# Side-chain substitutions in a minibinder against HxsD

The starting design was an 84-residue minibinder that laid its first and third helices against a helical stretch of the His-Xaa-Ser system protein HxsD from Gammaproteobacteria.

Target sequence, possibly one domain of the protein: MGKIDLAITEYSEWVVRNSLYWMSSLTEWNLTKSDTHWSIHFLALSDELECEFHRLLNDYSLREQLMKSTQEARDDIASAVLRSIAARLSA

Starting binder sequence: MSILEIILKIIRKLLDKALDKIWRYKRRYRRRRRRRKFFDDDDDDFFFAALEDDDDDDEAVNKFFRKLASKMERAVLRIFLHDH

Predicted starting complex, target first:
Amino acid sequence: MGKIDLAITEYSEWVVRNSLYWMSSLTEWNLTKSDTHWSIHFLALSDELECEFHRLLNDYSLREQLMKSTQEARDDIASAVLRSIAARLSA
Amino acid sequence: MSILEIILKIIRKLLDKALDKIWRYKRRYRRRRRRRKFFDDDDDDFFFAALEDDDDDDEAVNKFFRKLASKMERAVLRIFLHDH
């Protein structure tokens, strides 16, 4: 039985839940939220599993950063491609 | 659902796949390139060539997305027009 507390200012719910999704194949877990922290209770937590969880947190934090930093470019491209295809179809 | 909505959904899916590839590349590079294994399904040399020179620069990632636009347009048109 192990517990990990994460500040809600450091990790969004999206990052925490995506990281925990992959932990489900390794151990059972329960997630609760307070005003300041995510609290994760693991049925079995070893040093290896804790390292794996922090690696997943880092991986998904990077993905979240990429999503935010590329959002404007991705929206612009989607609009441009859609406009081009709509013009070709001559609506 | 209209045809334009279907097309937009496809465009968004292709963009998400491109983001996923960038994420896998940067995730691997962030871990200090400890191994260069060939077993990963990523054998898209074009994709990696676009990212090899500057993998931490948000400007390079956005530039890569902009270069993808014509490739995506061709893929979507091939799917929906089917004409020659």

Helix 1 of the binder ran the length of the site. Its L4, I7, L8, I11 and L15 covered a nonpolar patch around target A78, V81 and L82, while its L19, I22 and W23 gathered around target L66. Salt bridges joined binder R12, D20 and R31 to target D75, R63 and D59, respectively. Helix 3 lay alongside, following the target from S69 to R88.

All structures and effects on binding described here were computed, not measured, and reflect how a structure prediction model judged each interface. Each variant carried one mutation in the binder and was compared with the current lead, initially the starting design.

## W23L

Binder W23 lay against target D59, Y60, L62, R63 and L66 and formed a hydrogen bond to the backbone of D59. With leucine in its place, predicted affinity decreased sharply. The model could not place the variant with confidence. Leucine has neither the broad face nor the NH donor of the indole ring, and either loss could have mattered.

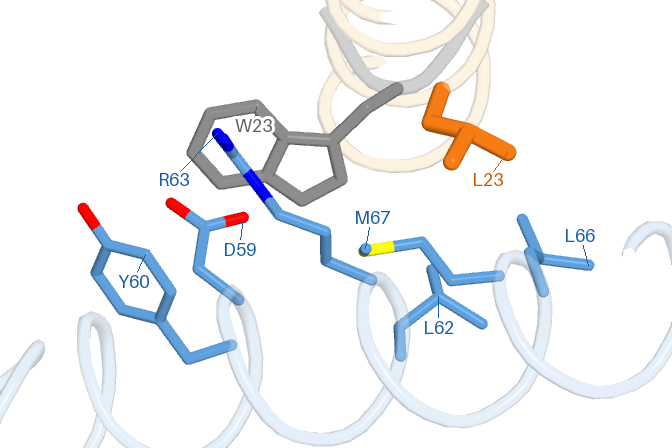
Binder mutation W23L among target D59, Y60, L62, R63, L66 and M67, with the old side chain in gray, the new one in orange and target residues in blue. Here and below, any dashes link polar atoms that lie close in one sampled model; the text counts only contacts that most of the models share.

## L19R

One turn earlier, binder L19 rested on target L66 and M67. Arginine here made the design far less likely to bind, by the model. No reliable binding arrangement emerged, plausibly because a charged group is costly to bury against leucine and methionine.

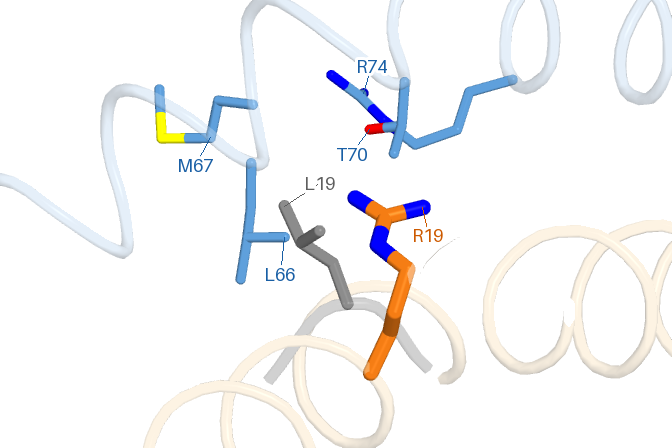
Binder mutation L19R, overlaid on the earlier design's pose, near target L66, M67, T70 and R74.

## F65W

On helix 3, binder F65 touched target T70, R74 and I77. Enlarging it to tryptophan was expected to reduce affinity. The new ring kept those partners and added target A73, which binder N62 no longer reached, while binder L81 met target L89. The extra bulk may have shifted the helix without improving its fit.

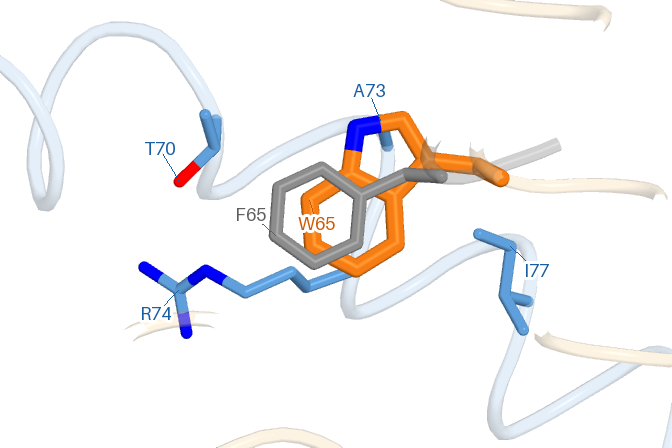
Binder mutation F65W beside target T70, A73, R74 and I77.

## L77R

Binder L77 sat against target I85 and R88. When it became arginine, predicted affinity was lower. The new side chain lost I85 and brought its positive charge close to R88, suggesting that a nonpolar contact had been traded for repulsion.

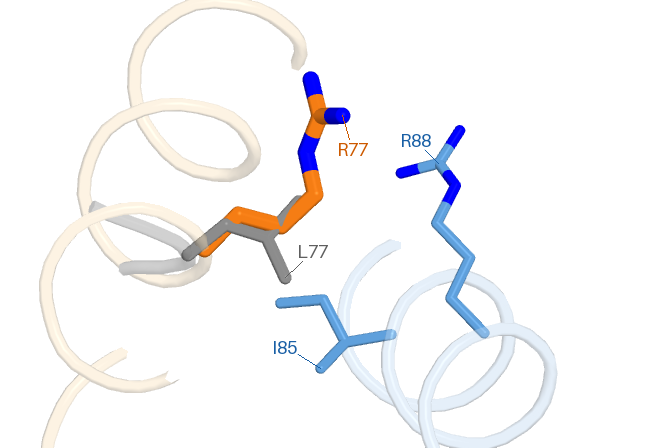
Binder mutation L77R next to target I85 and R88.

## F65V

This variant put valine in place of the binder phenylalanine that contacted target T70, R74 and I77. Predicted affinity fell steeply. The position of the binder became uncertain, leaving no contacts to interpret. Valine may have been too short to fill the space, and its β-branched shape is also less favorable in a helix.

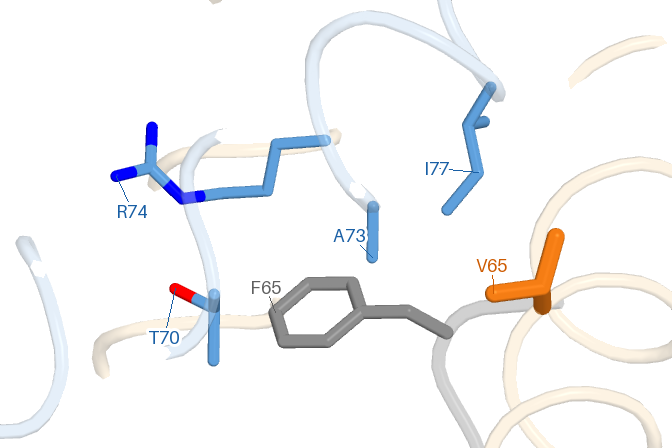
Binder mutation F65V with target T70, A73, R74 and I77.

## L77V

Binder L77, the partner of target I85 and R88, was shortened to valine. By the model, this variant was less likely to bind. Valine touched R88 but not I85, and a new salt bridge between binder R30 and target D59 did not compensate. Both replacements at this position had lost I85, which pointed to that contact as the value of the leucine.

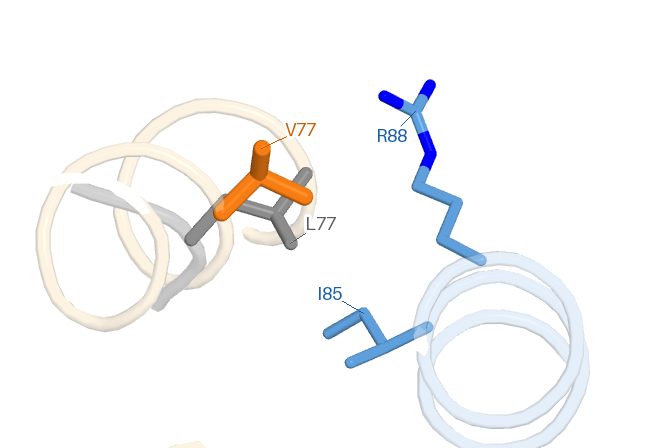
Binder mutation L77V facing target I85 and R88.

## R27Y

Binder R27 leaned on target D59. Exchanging it for tyrosine was expected to reduce affinity greatly. No dependable complex was obtained. Although the arginine had not formed a salt bridge, its positive charge and flexibility probably suited the acidic neighbor better than an aromatic ring did.

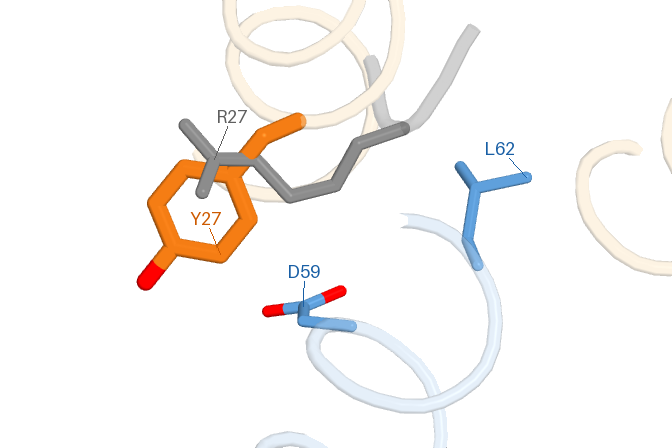
Binder mutation R27Y near target D59 and L62.

## L4V

Near the start of helix 1, binder L4 spanned target L82 and A86. Predicted affinity decreased on its replacement with valine. The shorter side chain retained L82 but lost A86, so reach appeared to matter at this end of the interface.

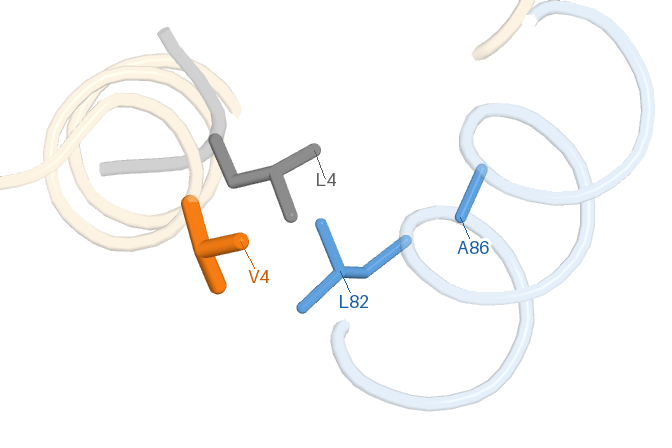
Binder mutation L4V opposite target L82 and A86.

## R12S

Serine replaced binder R12, which had formed a salt bridge with target D75. The variant had a lower predicted affinity. Serine made no consistent contact with the target, and binder I7 and I11 came away from target L82, although binder A69 and E73 picked up target I77 and V81, respectively. The salt bridge may have helped to seat helix 1 on the nonpolar patch.

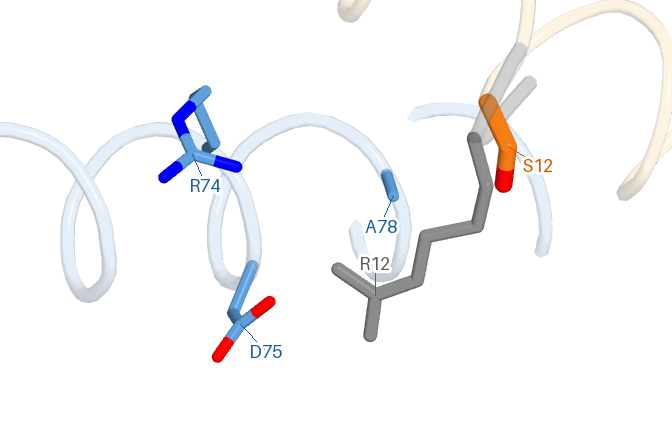
Binder mutation R12S with target R74, D75 and A78.

## F65L

Binder F65, lying against target T70, R74 and I77, was changed to leucine. Predicted affinity increased, and this variant became the current lead. Leucine itself touched only T70, but binder L15 now reached target I77, and binder N62 both contacted target T70 and formed a hydrogen bond to the backbone of target S69. A medium-sized side chain seemed to let its neighbors settle against the target, whereas tryptophan may have been too large and valine too short.

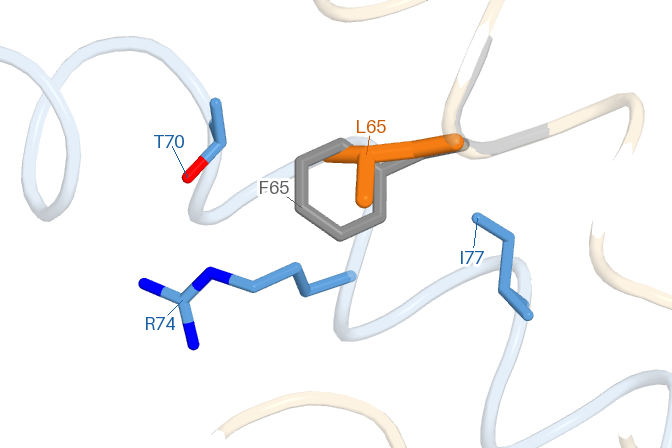
Binder mutation F65L alongside target T70, R74 and I77.

## R66S

In the new lead, binder R66 stretched across target A73 and I77 and formed a salt bridge with target D76. Substituting serine made binding less likely, by the model. Serine only grazed I77, and the contacts that binder L15 and N62 had gained with F65L disappeared. A side chain this small probably left helix 3 with too little support.

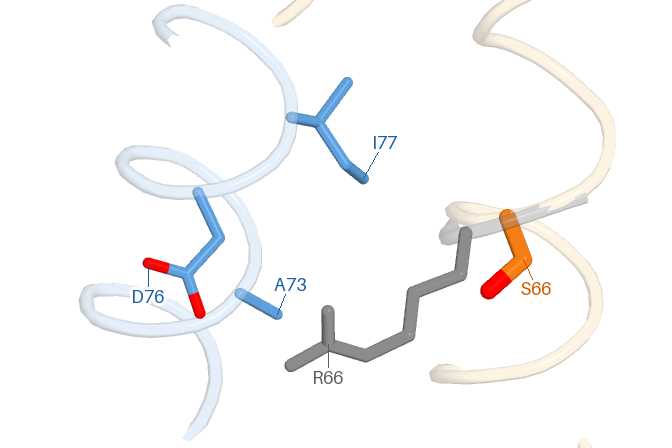
Binder mutation R66S near target A73, D76 and I77.

## D20W

Binder D20 was paired with target R63 in a salt bridge. With tryptophan at this position, predicted affinity was much lower. The ring lay against R63 but offered no opposite charge, and binder W23 lost touch with target Y60. The mutation may therefore have both removed an ion pair and disturbed the neighboring tryptophan.

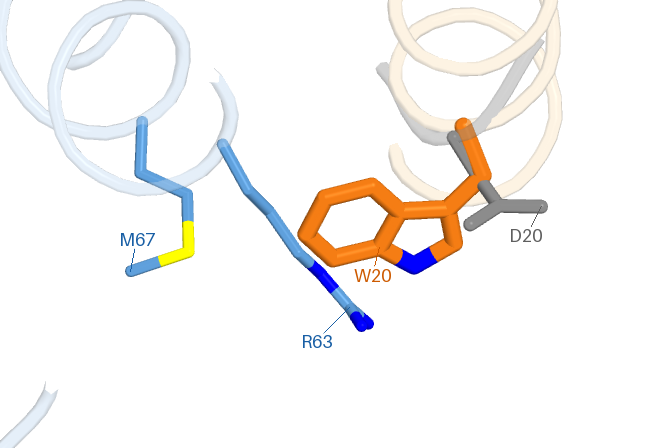
Binder mutation D20W beside target R63 and M67.

## L4M

Methionine was substituted for binder L4, the residue touching target L82 and A86. Predicted affinity was essentially unchanged, and the current lead was retained. Methionine kept A86 and gave up L82, the reverse of valine. Together, the two variants suggested that a nonpolar side chain long enough to reach A86 was sufficient.

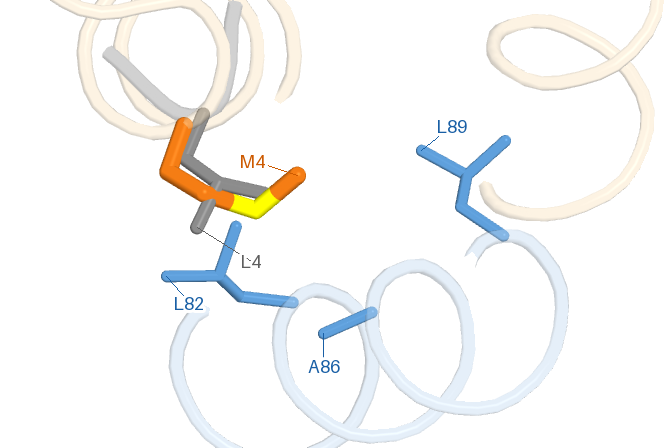
Binder mutation L4M with target L82, A86 and L89.

## E73I

Binder E73, which accepted a hydrogen bond from target S84, was mutated to isoleucine. The change was expected to reduce affinity severely. Isoleucine contacted target V81 instead, and the surrounding packing shifted: binder L4 moved from target A86 to I85, binder I7 left target L82, binder I11 left target A78, and binder L81 met target R88. The polar contact may have helped to keep this end of the binder in register.

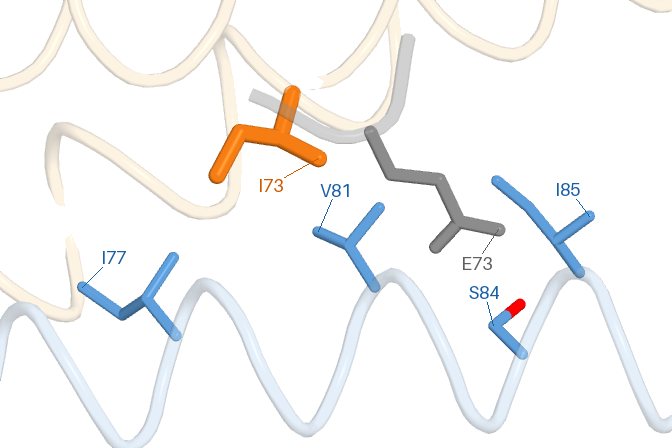
Binder mutation E73I among target I77, V81, S84 and I85.

## R27W

Tryptophan took the place of binder R27, next to target D59. By the model, the resulting design was much less likely to bind. As with tyrosine, its placement on the target was unreliable. Both results were consistent with a preference for a flexible, positive side chain, though they did not separate the loss of charge from the gain in bulk.

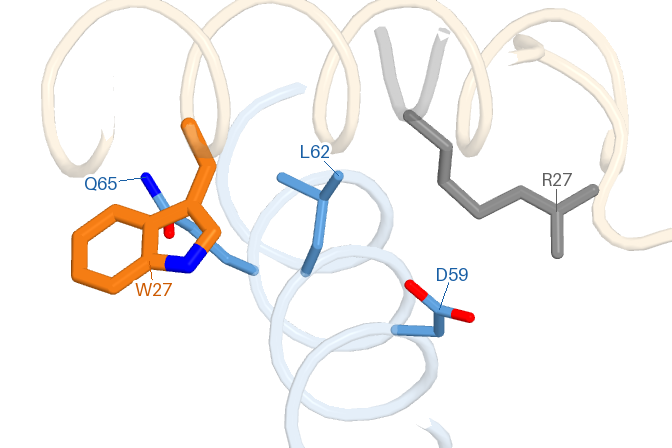
Binder mutation R27W, superimposed on the earlier design's pose, near target D59, L62 and Q65.

## I22A

Binder I22, whose only partner was target L66, was trimmed to alanine. A large decrease in predicted affinity followed. Alanine had no lasting contact with the target, and binder N62 lost its hydrogen bond to target S69. New packing of binder D20, V61 and L65 on target R63, T70 and R74, respectively, did not make up the difference. The isoleucine probably completed the nonpolar cover around target L66.

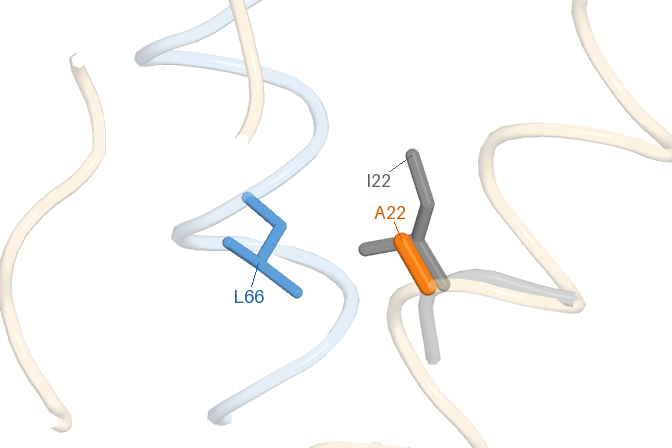
Binder mutation I22A opposite target L66.

## R66F

Phenylalanine replaced binder R66, which covered target A73 and I77 and paired with target D76. Predicted affinity stayed about the same, so the lead did not change. The ring lay against all of these residues without a salt bridge, while binder N62 lost its hold on target S69 and T70. Broad packing could apparently stand in for the charge.

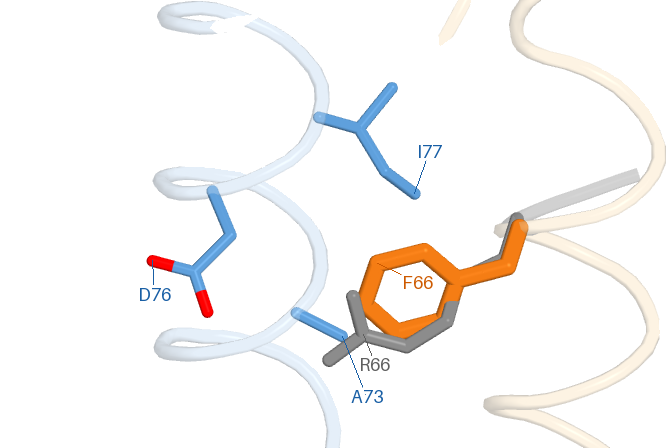
Binder mutation R66F against target A73, D76 and I77.

## R66N

Binder R66, with its contacts to target A73, D76 and I77, was next changed to asparagine. This was expected to reduce affinity. Asparagine merely brushed I77, and binder N62 separated from target S69, T70 and A73. As with serine, a polar group seemed of little use on a side chain too short to span the surface.

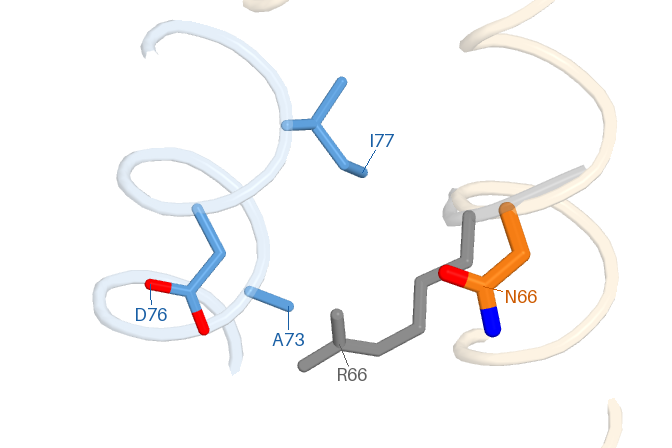
Binder mutation R66N with target A73, D76 and I77.

## R66Y

Tyrosine was introduced in place of binder R66, the partner of target A73, D76 and I77. The variant was more likely to bind, by the model, and became the current lead. Its ring lay against the same residues and its hydroxyl formed a hydrogen bond to D76, although binder N62 lost contact with target T70. Tyrosine appeared to combine the packing of phenylalanine with a polar link to the aspartate, like the one arginine had supplied.

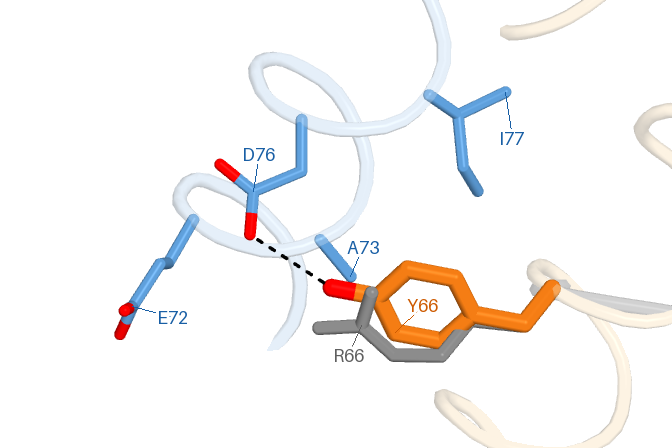
Binder mutation R66Y beside target E72, A73, D76 and I77.

## The design carrying F65L and R66Y

The best design overall carried F65L and R66Y, adjacent mutations on helix 3. Its predicted affinity was much higher than that of the starting design, and its interface was modelled with confidence.

Final binder sequence: MSILEIILKIIRKLLDKALDKIWRYKRRYRRRRRRRKFFDDDDDDFFFAALEDDDDDDEAVNKFLYKLASKMERAVLRIFLHDH

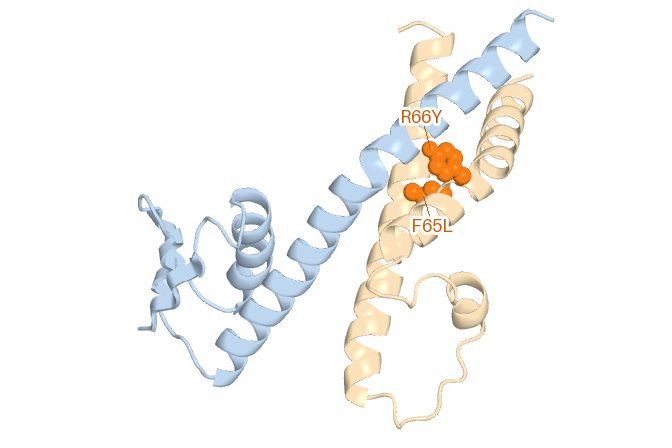
The whole final complex, with the target in pale blue, the binder in pale orange and the side chains changed by F65L and R66Y as orange spheres.

## What the predictions favored against HxsD

On helix 1, the predictions favored nonpolar cover around target L66, provided by binder L19, I22 and W23, with the tryptophan also bonding to the backbone of target D59. Introducing a charge at binder position 19 or shrinking position 22 or 23 greatly lowered predicted affinity. At the other end, binder position 4 needed leucine or methionine to reach target A86. Binder I7, L8, I11 and L15 covered the neighboring patch but were not varied.

Polar target residues were best met by complementary groups: binder R12 for target D75, binder D20 for target R63, binder R27 beside target D59 and binder E73 for target S84. In the final model, that glutamate also formed a salt bridge with target R88.

On helix 3, the model preferred leucine at binder position 65 against target T70, and leucine at position 77 against target I85. Binder position 66 needed a side chain large enough to cover target A73 and I77, ideally tyrosine with its hydrogen bond to target D76. The predictions argued against aromatic rings at binder positions 20 and 27, isoleucine at 73, tryptophan at 65, valine at 4, 65 or 77, short polar residues at 12 or 66, and a positive charge at 77 facing target R88.